The target was a NUDIX hydrolase from Cyanobacteriota.

Target sequence: MTLPKRWKLLHSHLAFDHPWCQVRQDTVQLPNQTIIDDYFVSIRPEVAMIVPITPEGTILFVRQYRHGVQKVLLELPAGHFYPPEESAEVAARREFEEETGYQSQDWKFLGVLYDNPPKDTNGIHVFLAQNIHQVGEQHLDITEEIELVFIPINEVMDTIFRGKICVSGTIAALVMALHGM

Starting binder sequence: SEEAKRLERELEELAEEFKRLAKETKSASKRKRAREAKIAVRMYLAGGGYEIDSMRRHVAFFKELVKELQ

Co-folded model of the target and the binder:
Amino acid sequence: MTLPKRWKLLHSHLAFDHPWCQVRQDTVQLPNQTIIDDYFVSIRPEVAMIVPITPEGTILFVRQYRHGVQKVLLELPAGHFYPPEESAEVAARREFEEETGYQSQDWKFLGVLYDNPPKDTNGIHVFLAQNIHQVGEQHLDITEEIELVFIPINEVMDTIFRGKICVSGTIAALVMALHGM
Amino acid sequence: SEEAKRLERELEELAEEFKRLAKETKSASKRKRAREAKIAVRMYLAGGGYEIDSMRRHVAFFKELVKELQ
Repeated sequence: MTLPKRWKLLHSHLAFDHPWCQVRQDTVQLPNQTIIDDYFVSIRPEVAMIVPITPEGTILFVRQYRHGVQKVLLELPAGHFYPPEESAEVAARREFEEETGYQSQDWKFLGVLYDNPPKDTNGIHVFLAQNIHQVGEQHLDITEEIELVFIPINEVMDTIFRGKICVSGTIAALVMALHGM
Repeated sequence: SEEAKRLERELEELAEEFKRLAKETKSASKRKRAREAKIAVRMYLAGGGYEIDSMRRHVAFFKELVKELQ
């Protein structure tokens, strides 16, 4: 085979079926006619992710615990949404304000990332938000689970190289937002 | 089947209730949980073709979660 081709989905069922966690088991036929009946795919909601830039040229990150790796990590703001009910941009604006208490009137769609395409169904819809400013909820608690961290744009690459930013979707989104700067 | 249709209607009603809770509940944590639940119900409904026992488990789970988030 010189070019990759789509597989055929022959059958699918839920191998694990919990409201918070659904894994389908697919029976697929490869282009060479081989049948694999144990290909597992995690069914996950779509994600909206924001690269938020202050007028002063800093990027707003969130620091939070991620139980999957059992570490406190520095990430871009992001959240789940359901595309038939809510556009990616509406979700991005909502998640950004909820997690940080910030808003922007200057939004640009940057594209879609896939952080685990062999096994996960979801995309990450990435937005640039410029001229962010703090609004509402600044008097209400930022939850104890989320700390806001501002990093100057010109320090972001060094912060990545030092390993302080190590989440792949965050790094990819930063590249998308900051190219040509 | 009639039972499948009824369970689907119950799931639709649960999704609408979670939508309400995501807007009206005082706790930010509970609002976020309600929105995640709404998304989960909608994605489950969109998948379709599930066994009756699966649908019953999802309905029972989400009904309890509604009570918790009130």

Every structure and binding effect described here came from a prediction model, so each is a plausible estimate and none is a measurement.

## Variant 1: position 46

The edit A46→L, in the binder's second helix, gave a poorer predicted binder than the starting design. Alanine had only grazed the target's Y82, and the larger leucine did no more. Elsewhere, binder M43 reached target I43, but binder R35 lost its salt bridge to target E95, and binder E16 came near the similarly charged target E85. Those electrostatic changes may have been the cost.

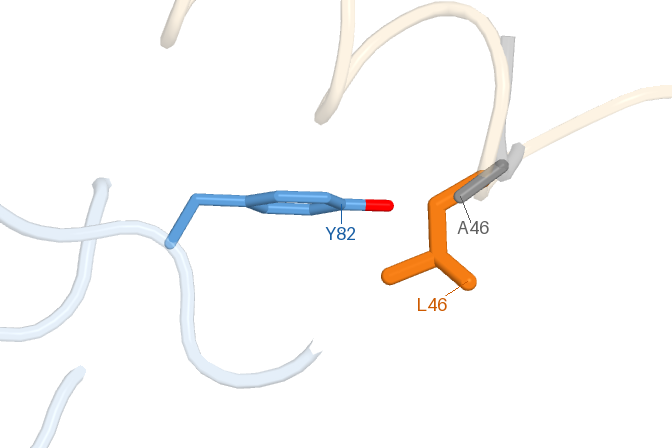
The binder edit A46→L beside target Y82, with the old side chain in gray, the new one in orange and target residues in blue. Dashes in these pictures mark polar contacts in a single prediction; the text counts only contacts that most of the models share.

## Variant 2: positions 40 and 43

Together, A40→R and M43→D in the second helix made a far poorer predicted binder. Alanine had rested against the target's W20, and methionine against its R44, P45 and Y82. The variant could not be placed on the target with confidence, so its contacts were unknown. Putting charges into two snug, nonpolar positions probably disrupted the fit, though either edit could have been responsible.

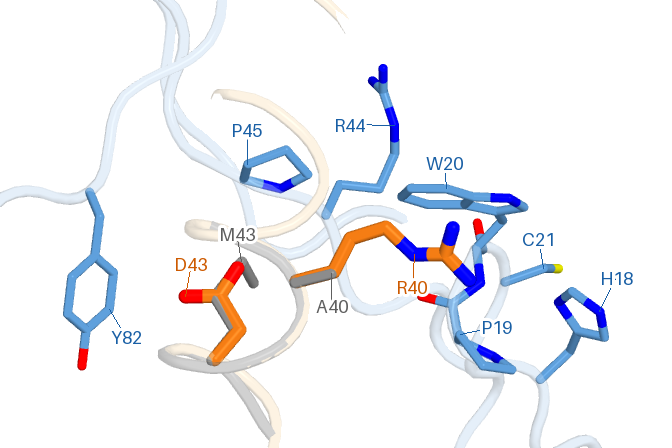
A40→R and M43→D laid onto the earlier design's pose, near target W20, R44, P45 and Y82.

## Variant 3: position 50

Y50→Q, in the loop between the binder's second and third helices, produced a better predicted binder and became the current lead. Tyrosine had leaned on the target's L14, whereas glutamine only brushed it. Less contact does not explain an improvement, although the loop may have settled more easily without a bulky ring.

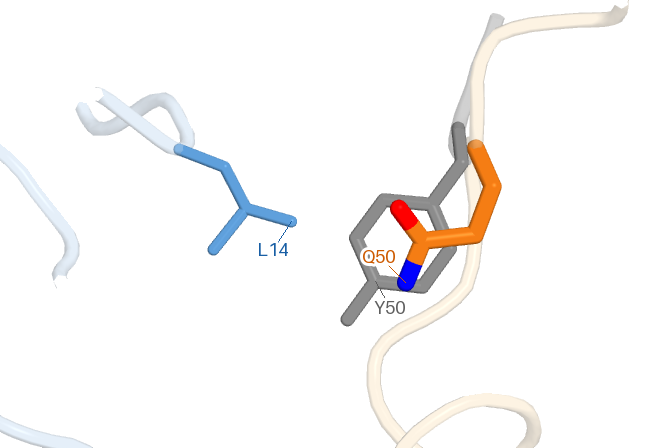
Y50→Q next to target L14.

## Variant 4: position 38

With K38→M in the second helix, predicted binding was about the same, and the current lead stayed. Lysine's salt bridge to the target's E85 gave way to simple contact from methionine. Binder K19 formed its own bridge to that glutamate, which may have compensated for the loss.

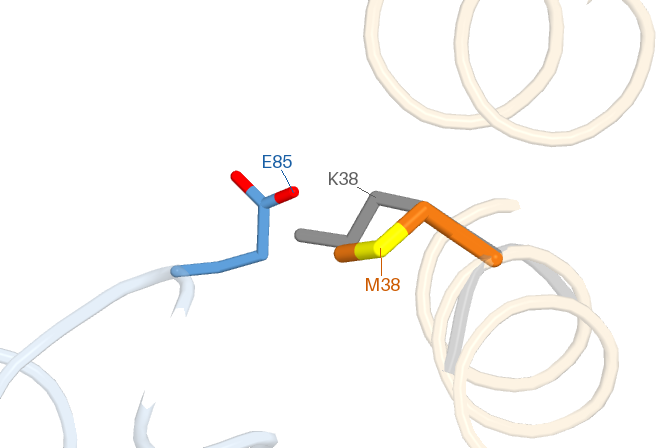
K38→M beside target E85.

## Variant 5: position 58

A poorer predicted binder came from H58→K in the third helix. Histidine had hydrogen-bonded to the target's D17 while lying against its P19. Lysine still touched the proline and made a salt bridge with the aspartate, which looked like a fair exchange. Perhaps a compact ring suited this spot better than a long, flexible chain.

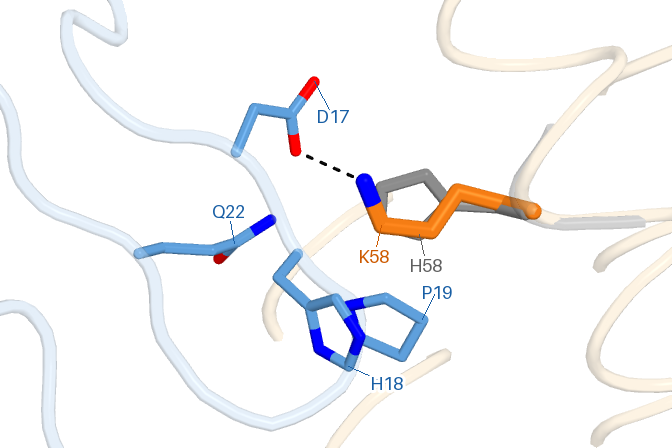
H58→K near target D17, H18, P19 and Q22.

## Variant 6: position 62

F62→W, also in the third helix, made the design a better predicted binder and was carried forward. Phenylalanine had covered the target's P19, and tryptophan extended that contact to the target's W20. Aromatic rings sit well against both proline and tryptophan, so the broader face probably buried more of this hydrophobic loop. The gain came even though binder K32 lost a salt bridge to target E95.

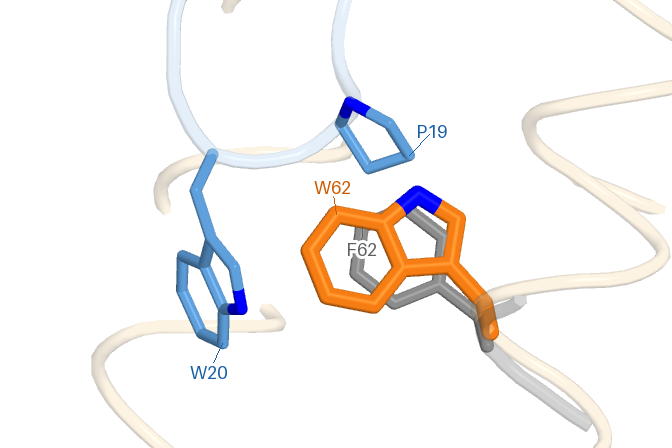
F62→W against target P19 and W20.

## Variant 7: positions 28 and 33

The paired edits A28→Y and R33→W, early in the second helix, yielded a better predicted binder, and both joined the current lead. Alanine had touched the target's H139, while tyrosine reached its E98 as well. Tryptophan took over arginine's contact with target W20, offering a ring in place of a charged chain. Binder R35 lost its bridge to target E95. Added aromatic surface plausibly helped, but the credit could not be divided between the edits.

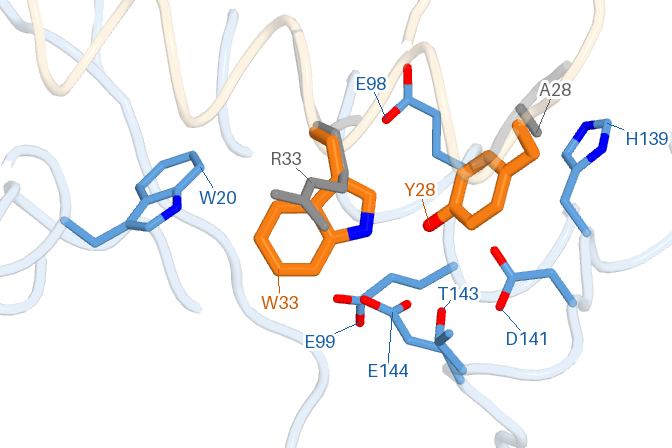
A28→Y and R33→W with target residues including W20, E98 and H139.

## Variant 8: position 42

R42→Y in the second helix left the design neither a better nor a poorer predicted binder, and it was not kept. Tyrosine preserved arginine's contact with the target's Y82 and E85 but could not reproduce its salt bridge to E85. Binder K19 again supplied a bridge to that glutamate, and binder E16 no longer sat close to it, which may have evened things out.

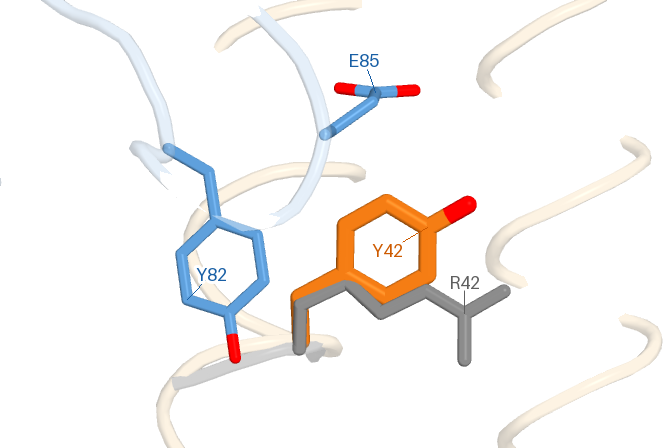
R42→Y alongside target Y82 and E85.

## Variant 9: position 39

The variant carrying I39→Y, in the middle of the second helix, was a poorer predicted binder. Isoleucine had nestled against the target's H80, F81 and Y82. Tyrosine kept those neighbors and added hydrogen bonds to target E86, R94 and the backbone of H80.

Binder R35 also regained its bridge to target E95, but binder S29 lost a backbone hydrogen bond to target D141. The contacts alone did not account for the decline. The larger ring may have shifted the helix, or its new bonds may not have repaid the cost of taking polar groups out of water.

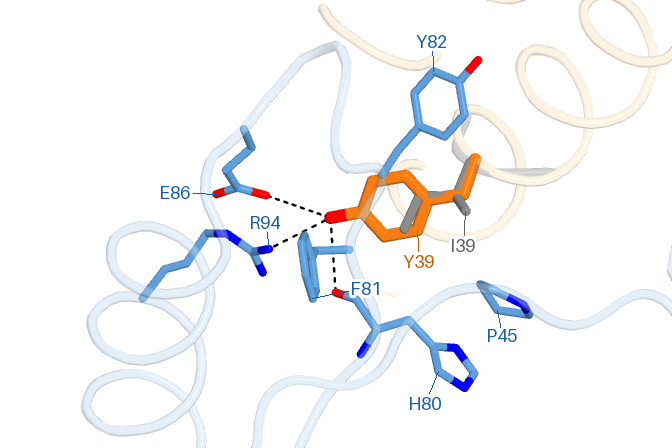
I39→Y among target H80, F81, Y82, E86 and R94.

## Variant 10: position 50

Trimming the loop residue with Q50→A gave about as good a predicted binder as the current lead, which kept its glutamine. The faint touch on the target's L14 disappeared, and alanine found no lasting partner. This suggested that the earlier gain here came from removing tyrosine, rather than from anything particular to glutamine.

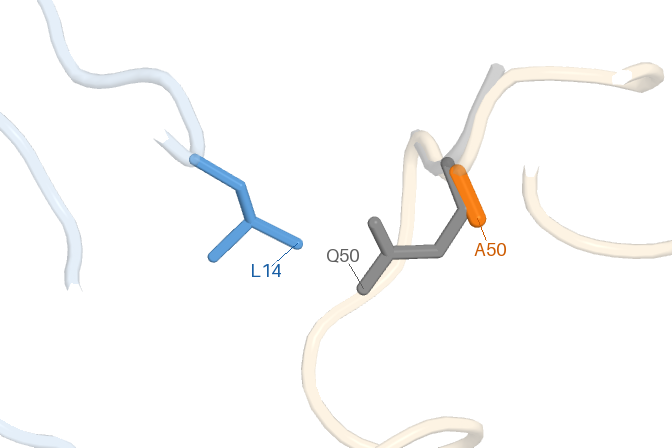
Q50→A near target L14.

## Variant 11: position 58

H58→R in the third helix resulted in a far poorer predicted binder. Arginine replaced histidine's hydrogen bond to the target's D17 with a salt bridge, stayed against target P19, and hydrogen-bonded to the backbone of target H18. Around it, however, binder A40 lost contact with target W20, and binder F61 with target H18. Like lysine, arginine may have been too long for this site, with its greater bulk also disturbing the surrounding fit.

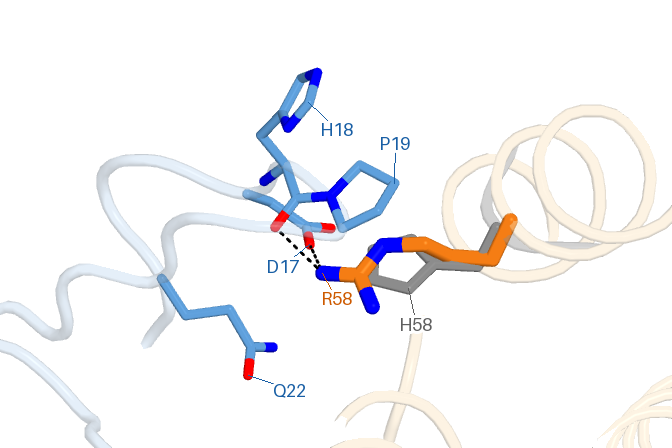
H58→R near target D17, H18, P19 and Q22.

## Variant 12: position 32

Predicted binding hardly changed with K32→N in the second helix, and the lysine was retained. In the current lead it had no consistent contact with the target, and asparagine made none either. The charge here seemed dispensable in this setting.

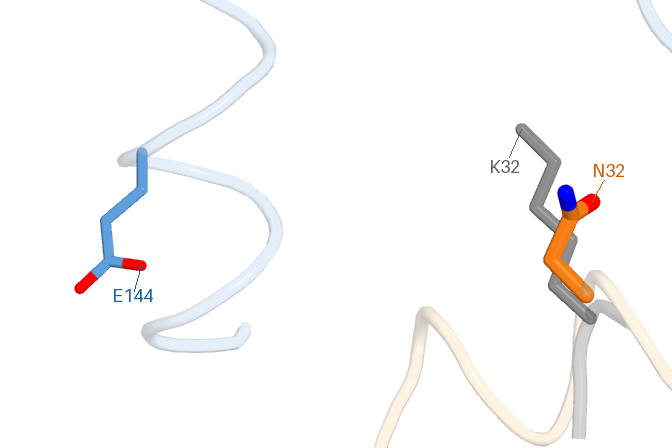
K32→N with target E144.

## Variant 13: positions 36 and 62

Combining E36→D in the second helix with W62→F in the third gave a poorer predicted binder. The shorter aspartate kept glutamate's hydrogen bond to the target's H80 and its contact with target W20, but no longer lay along H80. Phenylalanine held target P19 while letting go of W20, and binder K32 recovered its bridge to target E95. Variant 6 made the loss of tryptophan the likelier cause, though this pair alone could not establish that.

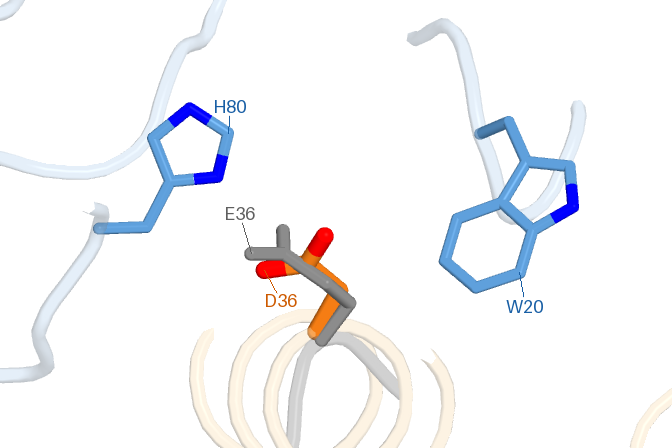
E36→D beside target W20 and H80.

## Variant 14: position 62

After W62→V in the third helix, the design was a far poorer predicted binder. Where tryptophan had spanned the target's P19 and W20, valine scarcely reached the proline. Binder H58 also lost its hydrogen bond to target D17, and new contacts from binder Y44 to target L14 and Q22 did not make up the difference. The order of tryptophan, then phenylalanine, then valine suggested that this site rewarded a broad aromatic surface.

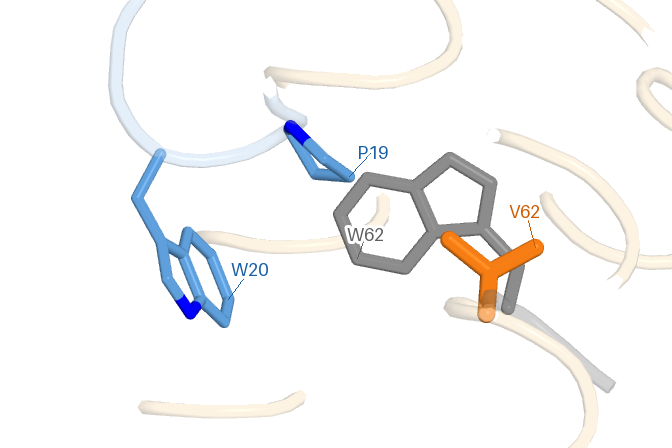
W62→V facing target P19 and W20.

## Variant 15: position 36

On its own, E36→D in the second helix made an essentially equivalent predicted binder, so the current lead stood. Aspartate again gave up close packing with the target's H80 while keeping the hydrogen bond to it and the contact with target W20. Binder A40 slipped away from W20 without evident cost. This pointed to W62→F as the main source of the decline in variant 13.

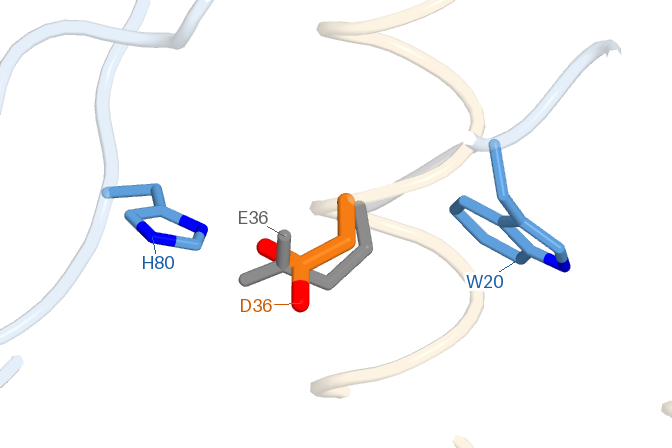
E36→D with target W20 and H80.

## Variant 16: positions 28 and 62

Y28→A in the second helix and W62→F in the third together produced a poorer predicted binder. Alanine kept the target's H139 but lost its E98, and phenylalanine kept target P19 but lost W20. Binder S29 also lost its backbone hydrogen bond to target D141, and new salt bridges from binder K32 to target E95 and E99 did not rescue the design. Losing W62 could have explained the decline by itself, so the value of Y28 remained unsettled.

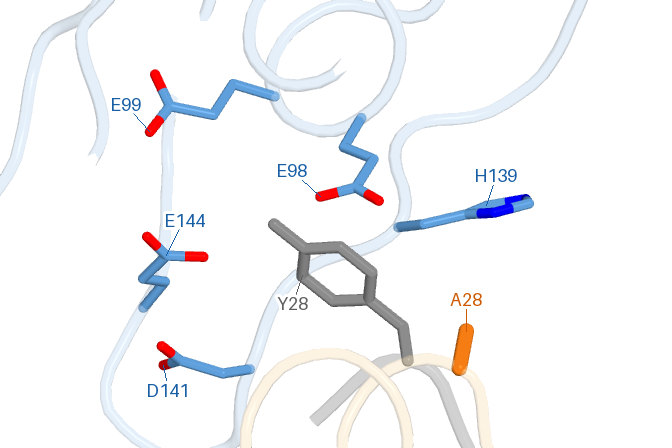
Y28→A near target E98, E99, H139, D141 and E144.

## The resulting design

The best design overall was variant 7, carrying Y50→Q, F62→W, A28→Y and R33→W. It was a far better predicted binder than the start, and its interface was modelled with confidence.

Final sequence: SEEAKRLERELEELAEEFKRLAKETKSYSKRKWAREAKIAVRMYLAGGGQEIDSMRRHVAFWKELVKELQ

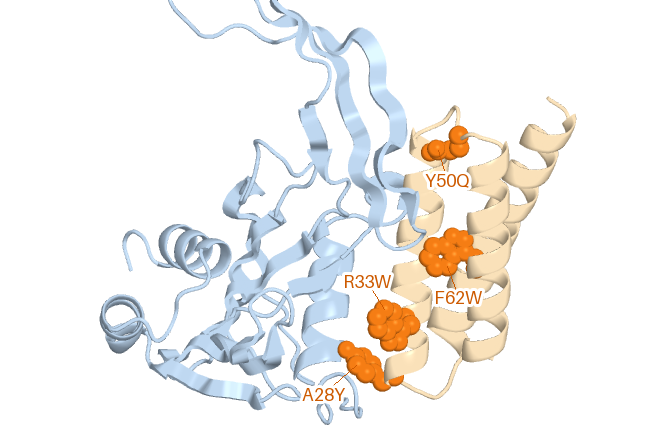
The whole final complex, with the target in pale blue, the binder in pale orange and the side chains that differ from the start as orange spheres.

## What this target wants

The predictions favored broad hydrophobic cover over the target's P19 and W20. Binder W62 had the clearest support, surrounded by W33, A40, F61 and L65. Nearby, binder S54, R57 and H58 engaged target D17, and the compact histidine at 58 was preferred to lysine or arginine.

Along the target's H80 to Y82 and I43 to P45, the favored design placed nonpolar I39 and M43, with either acidic residue at binder position 36 hydrogen-bonding to target H80. Binder Y28, S29 and R35 extended the interface to target H139, D141 and E98, although Y28 and W33 were supported only as a pair. The salt bridges from binder K38 and R42 to target E85 were individually replaceable, and binder position 50 did equally well with glutamine or alanine.

The predictions argued against shrinking binder position 62, placing tyrosine at 39 or 50 or leucine at 46, and introducing charges at 40 and 43 together. On this surface, a close fit appeared to matter more than extra hydrogen bonds or salt bridges.